Engineer: The target is the PDZ domain of human Regulator of G-protein signaling 12.

Target sequence: SVEVARGRAGYGFTLSGQAPCVLSCVMRGSPADFVGLRAGDQILAVNEINVKKASHEDVVKLIGKCSGVLHMVIAEG

Starting minibinder sequence: SDREIVRALIEELERNGLDPLMAQGAMQFLENVEQDPSEDDLELADDMQEQMEEAVRNHPEHRKLLPIIRELFRVLRQMVRELLEEKRAQQ

Predicted complex (target, then binder):
Amino acid sequence: SVEVARGRAGYGFTLSGQAPCVLSCVMRGSPADFVGLRAGDQILAVNEINVKKASHEDVVKLIGKCSGVLHMVIAEG
Amino acid sequence: SDREIVRALIEELERNGLDPLMAQGAMQFLENVEQDPSEDDLELADDMQEQMEEAVRNHPEHRKLLPIIRELFRVLRQMVRELLEEKRAQQ
């Protein structure tokens, strides 16, 4: 489980795929980088919502609605 | 205005395939710079541009986005510089 602060340019990661989505990029120096997230990591939950079987679009919308600290459950890829 | 130009460029990029989380990040950056510019914002802009251009290089079908990305960050950096100058002048 990780907590990612919302930074000046967002959280600093992108996603690819779905069910589950996988981190595709992590911006150097971003909040995501700070907490150790890496490309290849799988997203299993966002803010206590299980997203293992969610579509890419749904996961992006969940993250976009977050105005503060993002709580995620991650599996290393 | 520069704000409207930046918003339009971000929307164009997203409409043409830029990752929506990158677009959200760019909008957040614009809002934060307008609220209170920081001397570190130029370095952050450079990092954001590098991330976007790398993503485009990995997807040749999106190469036409490179000039748009470059124009976006040219305007953003100009905004940062102008707002920092205004902030310093008020001290």

Analyst: The structures and the effects on binding are all computed predictions, with no experimental test behind them.

Engineer: The first trial is Q28D, in the binder's helix 2. What happens?

Analyst: Predicted binding is stronger, so this becomes the reference, the design that later trials build on. Glutamine hydrogen-bonds to target R6 and rests against target A9. Aspartate keeps the A9 contact, forms a salt bridge with R6 and adds a hydrogen bond to the target's G10 backbone. A short, negative side chain appears to suit this positively charged loop.

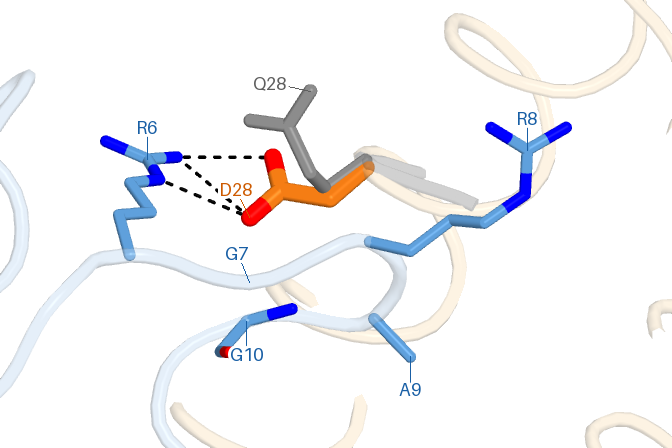
Q28D beside target residues R6 to G10, with the old side chain gray, the new one orange and the target blue. Each close-up shows one of several predicted models, with close polar atoms joined by dashes; the text follows the consensus of the predictions, so the two can differ.

Engineer: What about D28L+D36E+P37L+D47E?

Analyst: The predicted effect is negative. Leucine at 28 still touches target R6 but cannot make aspartate's salt bridge or hydrogen bond. In helix 3, D47E loses the salt bridge to target R28 despite keeping its charge. The loop replacements at 36 and 37 leave their contacts as they were, so the lost polar pairings are the likelier cause.

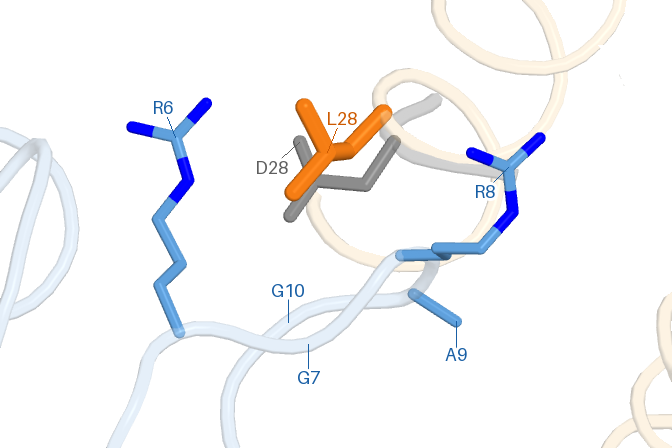
D28L beside target residues R6 to G10.

Engineer: And L21F+D28F+N32F, all in helix 2?

Analyst: Predicted binding is much weaker. In the reference, L21 nestles against target F13, L15 and I63, while D28 and N32 hydrogen-bond to the target loop around R8. The variant cannot be placed reliably, so its contacts are unknown. Bulky rings may crowd this face while removing its polar groups.

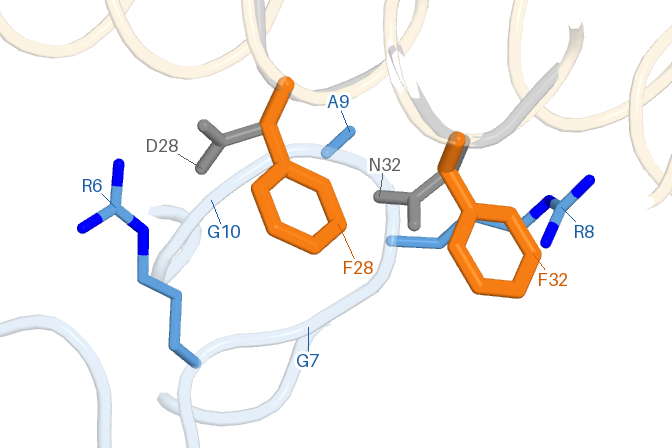
D28F+N32F overlaid on the reference pose, with target residues R6 to G10.

Engineer: How does V33Y+D41N+L44F+D47T fare?

Analyst: It has a large negative predicted effect. In helix 3, D41N reduces a salt bridge with target R8 to a hydrogen bond, and D47T loses the bridge to target R28. F44 touches target M27 in place of R8, and Y33 finds no lasting partner. Backbone hydrogen bonds from binder N32 and D36 to R8 also disappear, suggesting that the hold on this arginine loosens.

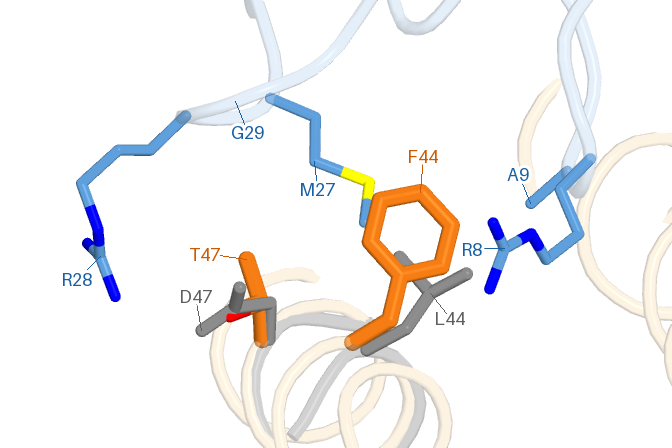
L44F+D47T with target R8, A9, M27, R28 and G29.

Engineer: What does Q24H+N32D+D41E+L44Y do?

Analyst: It greatly weakens predicted binding. In the reference, Q24 touches target R6, and N32, D41 and L44 surround target R8. No dependable arrangement emerges for the variant, so contacts cannot explain the loss. Extra negative charge near the arginine is evidently not enough in this combination.

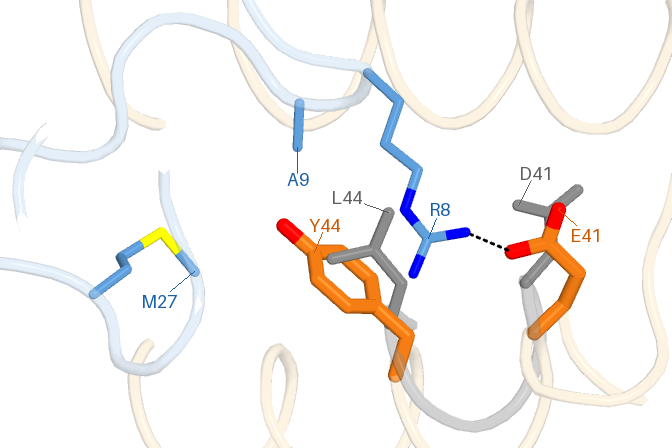
L44Y+D41E with target R8, A9 and M27.

Engineer: And the trial with L21I+D28N+L44N?

Analyst: The predicted effect is strongly negative, and the binding geometry is uncertain. The replacements reshape the side chain facing target F13, L15 and I63, remove the charge paired with target R6, and put a polar group where leucine meets target R8 and A9. Any of these could contribute.

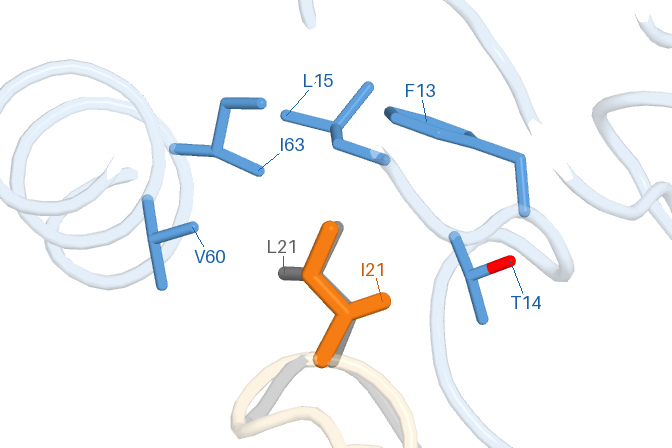
L21I overlaid on the reference pose, with target F13, T14, L15, V60 and I63.

Engineer: What about S38A, in the loop between binder helices 2 and 3?

Analyst: Predicted binding is about the same, and the reference stays. Both serine and alanine only graze target R8, so the hydroxyl seems dispensable. Contacts shift elsewhere, including loss of binder D47's salt bridge to target R28, with no clear net effect.

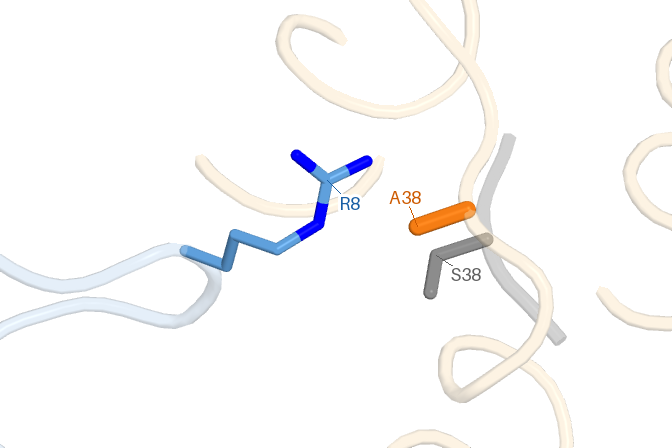
S38A beside target R8.

Engineer: What happens with G25S in helix 2?

Analyst: Predicted binding is weaker. Glycine scarcely reaches target A9 and G10, whereas serine hydrogen-bonds to the A9 backbone. However, binder P20, L21 and Q24 lose contact with target V60, I63 and R6, respectively, though L21 gains target T14. Fitting the serine in may nudge the helix in this design, costing more than the bond returns.

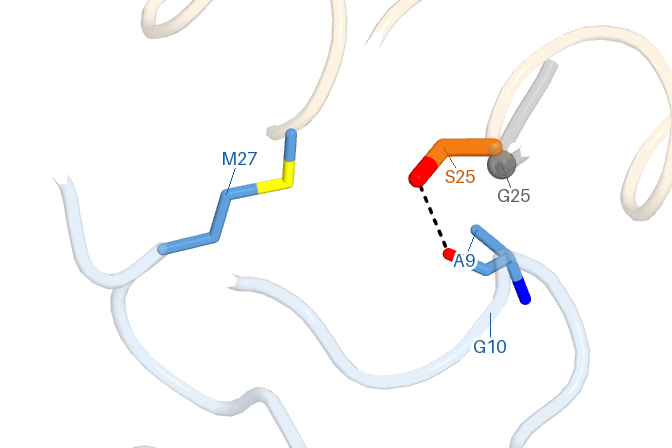
G25S with target A9, G10 and M27.

Engineer: And G25S+D47N+Q51F+A55G?

Analyst: The predicted effect is positive, and all four replacements enter the reference. In helix 3, Q51 touches target C25 and M27, while phenylalanine also reaches G12, F13, T14 and V26, spanning the target's strands. N47 trades the salt bridge with target R28 for a hydrogen bond to its backbone. G55 now skims target C25, binder E54 settles against it, and S25 again bonds to target A9. The ring's broad coverage plausibly drives the gain, especially as G25S alone is unfavorable, but this trial does not isolate it.

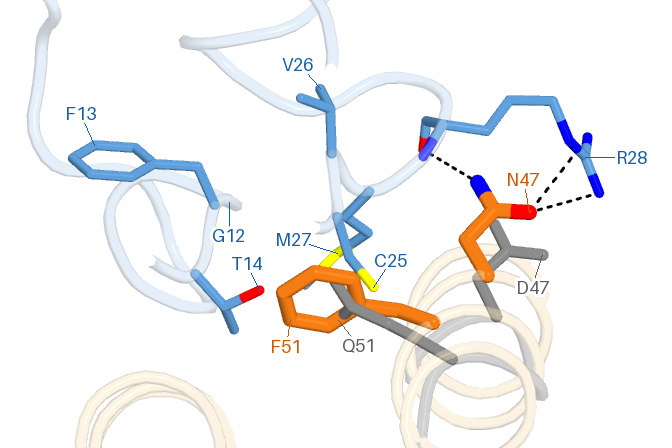
Q51F+D47N with target G12, F13, T14, C25, V26, M27 and R28.

Engineer: Does E85A, in helix 4, change anything?

Analyst: The predicted effect is neutral, so the reference keeps E85. Neither side chain makes lasting contact with the target.

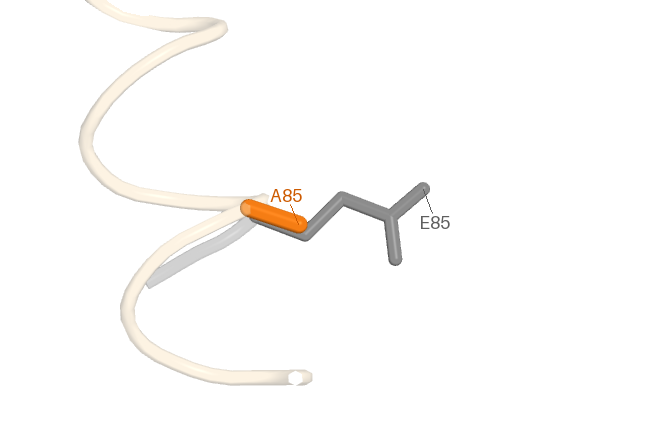
E85A, with no target residue near enough to draw.

Engineer: How about S25D+N47D+F51Q+G55Y?

Analyst: Predicted binding becomes much weaker. Back at position 51, glutamine retains only target M27 from the ring's wide footprint. D25 and D47 lose the hydrogen bonds to the target's A9 and R28 backbones, and Y55 has no stable contact. Binder E50 also loses its salt bridge to target R28. This fits an important role for F51, although the losses come together.

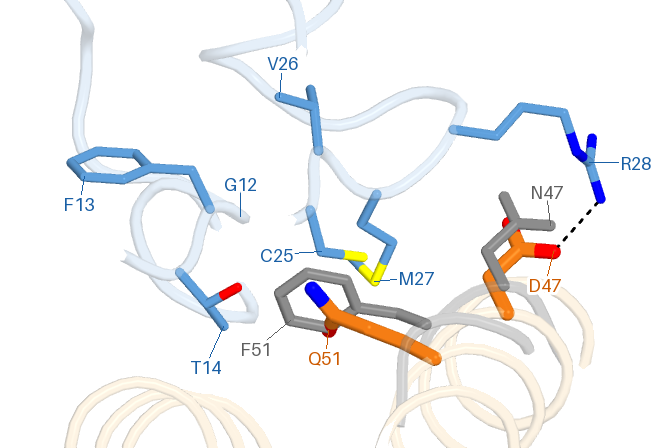
F51Q+N47D with target residues G12 to T14 and C25 to R28.

Engineer: What comes of P20K+D41S+L44F+F51Y?

Analyst: A large negative predicted effect. Tyrosine preserves the ring's contacts and adds a hydrogen bond to the target's F13 backbone, and F44 reaches more of the target than leucine does. But K20 largely leaves target V60, S41 loses the salt bridge to target R8, and binder L21 slips off target F13 and T14. Binder D40 picks up a bridge to R8, apparently without making up for these losses.

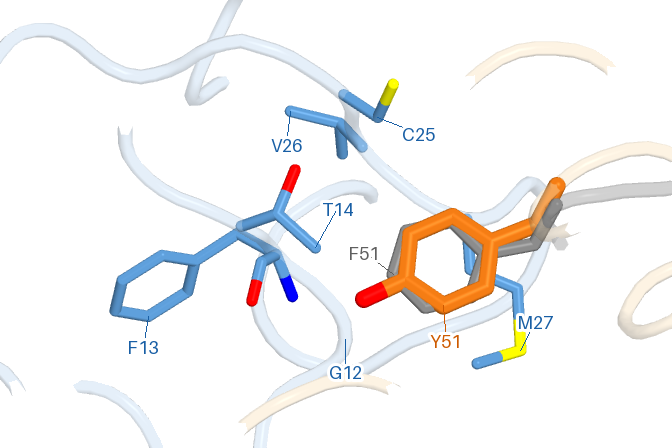
F51Y with target residues G12 to T14 and C25 to M27.

Engineer: And P20T+L44N+E50K+F51Y?

Analyst: This gives weaker predicted binding. T20 keeps the contact with target V60, and Y51 again bonds to the target's F13 backbone. N44 loses leucine's contact with target A9, while E50K replaces the acidic partner of target R28 with a positive charge. Those two replacements seem the likelier causes.

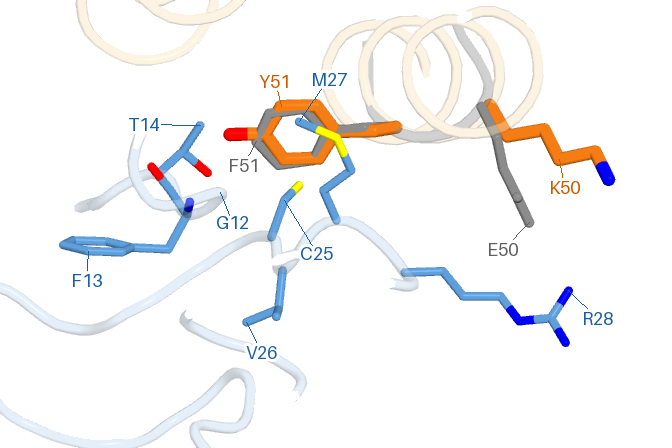
F51Y+E50K with target residues G12 to T14 and C25 to R28.

Engineer: What is the outcome of D28L+D41V+L44V?

Analyst: Predicted binding is far weaker, with no trustworthy placement on the target. The aspartates that pair with target R6 and R8 both become nonpolar, and the leucine against target A9 is shortened. Leaving those arginines without their partners is a plausible explanation.

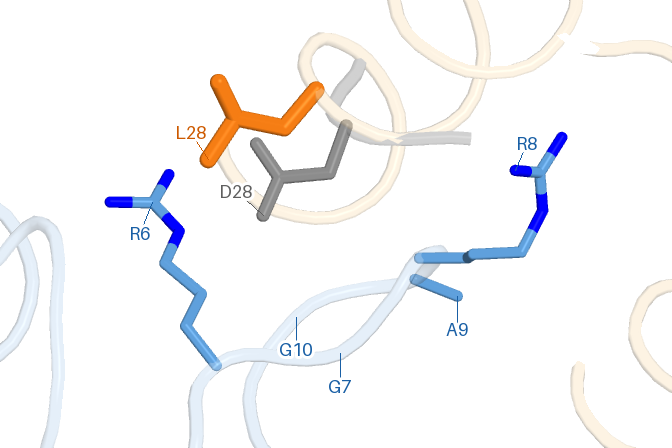
D28L overlaid on the reference pose, with target residues R6 to G10.

Engineer: How does N32A+M48L+F73M fare?

Analyst: It strengthens predicted binding and becomes the reference. A32 gives up asparagine's hydrogen bond to the target's R8 backbone, but still touches R8 and bonds to it through its own backbone. L48 mostly withdraws from target M27, and position 73, in helix 4, remains off the interface. Binder M22 gains contact with target C25. These contacts do not clearly explain the gain, and no single replacement can take the credit.

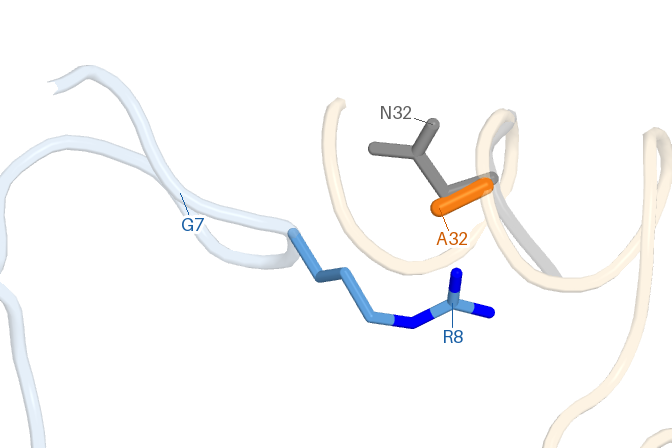
N32A beside target G7 and R8.

Engineer: What about Q35R+D40E+D46R, across helices 2 and 3?

Analyst: Predicted binding is essentially unchanged, and the reference stands. None of these positions engages the target steadily before or after, which may be why so large a shift in charge is tolerated.

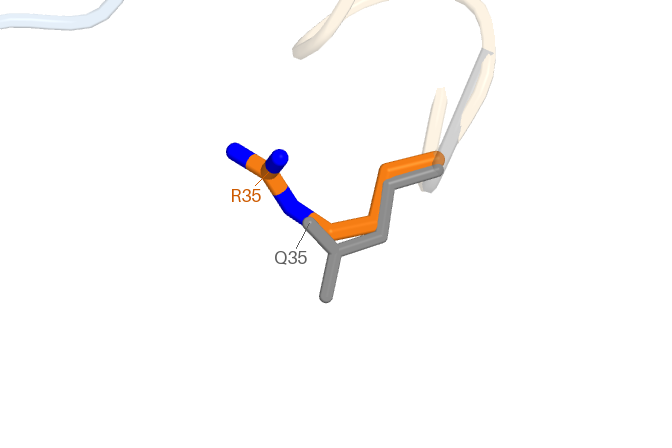
Q35R, with no target residue near enough to draw.

Engineer: And L44A+L48Q+E50I, in helix 3?

Analyst: The predicted effect is strongly negative. Alanine loses leucine's contacts with target R8 and A9, isoleucine cannot keep the salt bridge to target R28, and Q48 only brushes target A9 and M27. Helix 2 contacts change too, with binder L21 leaving target F13 for L15 and binder Q24 leaving target R6. Helix 3 may therefore help seat the whole binder.

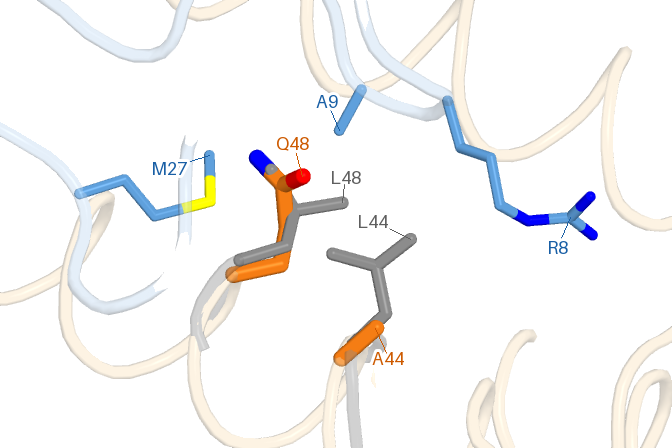
L44A+L48Q with target R8, A9 and M27.

Engineer: What does L21D+S38G+F51Y do?

Analyst: It weakens predicted binding. L21 lies against target F13, T14, V60 and I63, a mostly hydrophobic patch that aspartate hardly engages, and binder P20 loses V60 as well. G38 stays marginal to target R8, and Y51 makes its bond to the target's F13 backbone. A charge facing the hydrophobic patch is the likeliest problem, though a cost from tyrosine cannot be excluded.

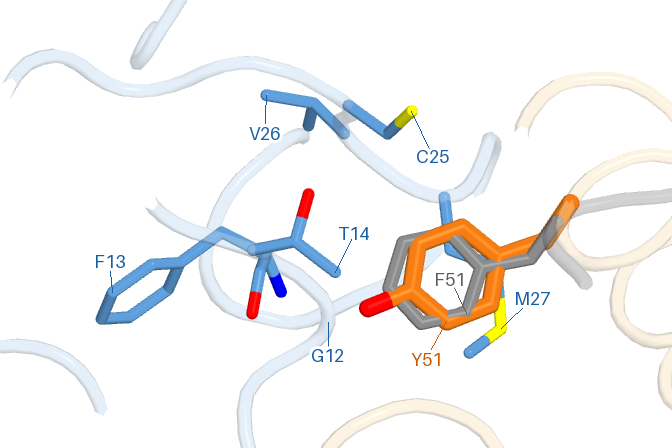
F51Y with target G12, F13, T14, C25, V26 and M27.

Engineer: And N58Q, in helix 3?

Analyst: There is no appreciable change in predicted binding, so N58 stays. Asparagine just skirts target C25, while the longer glutamine hydrogen-bonds to the target's S24 backbone. A bond at the rim may do little more than replace one to water.

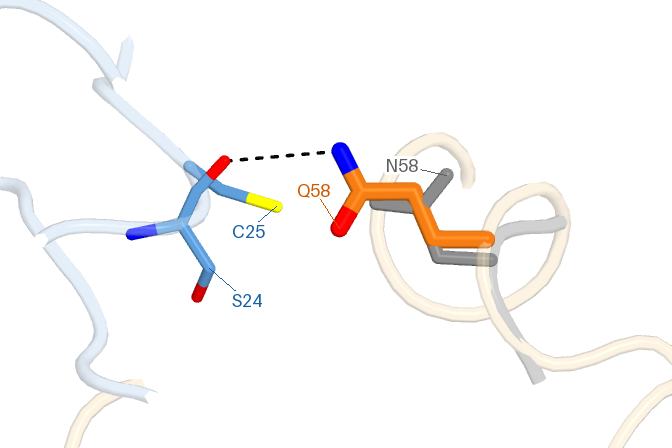
N58Q beside target S24 and C25.

Engineer: Which design is best overall?

Analyst: The one carrying G25S+Q28D+N32A+D47N+M48L+Q51F+A55G+F73M. Its predicted binding is much stronger than the starting design's, and its interface is modeled with confidence.

Its sequence: SDREIVRALIEELERNGLDPLMAQSAMDFLEAVEQDPSEDDLELADNLQEFMEEGVRNHPEHRKLLPIIRELMRVLRQMVRELLEEKRAQQ

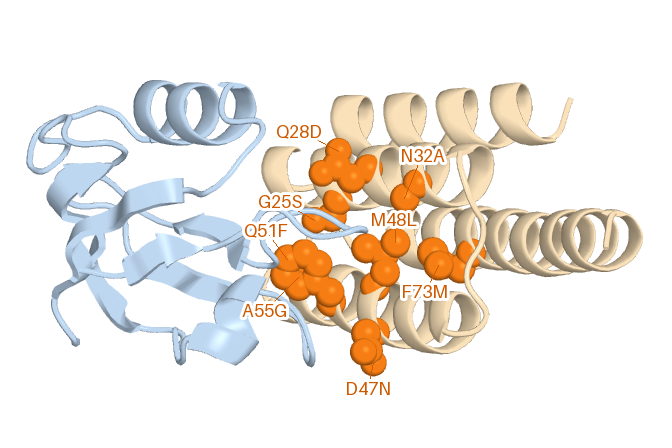
The whole final complex, with the target pale blue, the binder pale orange and side chains that differ from the start as orange spheres.

Engineer: What does this target want from a binder?

Analyst: The predictions favor acidic partners for the target's arginines: binder D28 for R6, D41 for R8 and E50 for R28. The short aspartate at 28, which also bonds to the target's G10 backbone, has the clearest support, because its gain appears with no other replacement. Binder positions 29, 32 and 36 hold target R8 through their backbones, and alanine suffices at 32.

They also favor nonpolar side chains on the target's nonpolar surfaces. Binder P20 and L21 cover the patch around target F13, V60 and I63, binder L44 lies along target R8 and A9, and the aromatic F51 spans the strands carrying target T14 and C25. In that setting, small polar residues at binder 25 and 47 bond to the target's backbone, although serine at 25 is unfavorable alone.

The predictions disfavor combinations that strip the acids at 28, 41 or 50, put a charge at 21, replace L44 or remove the ring at 51, though those trials cannot apportion the cost. An added hydrogen bond is no guarantee of stronger predicted binding: Q58 makes one to no clear effect, and Y51 makes one only in combinations that fare worse. Each new contact has to be weighed against what the rest of the interface gives up.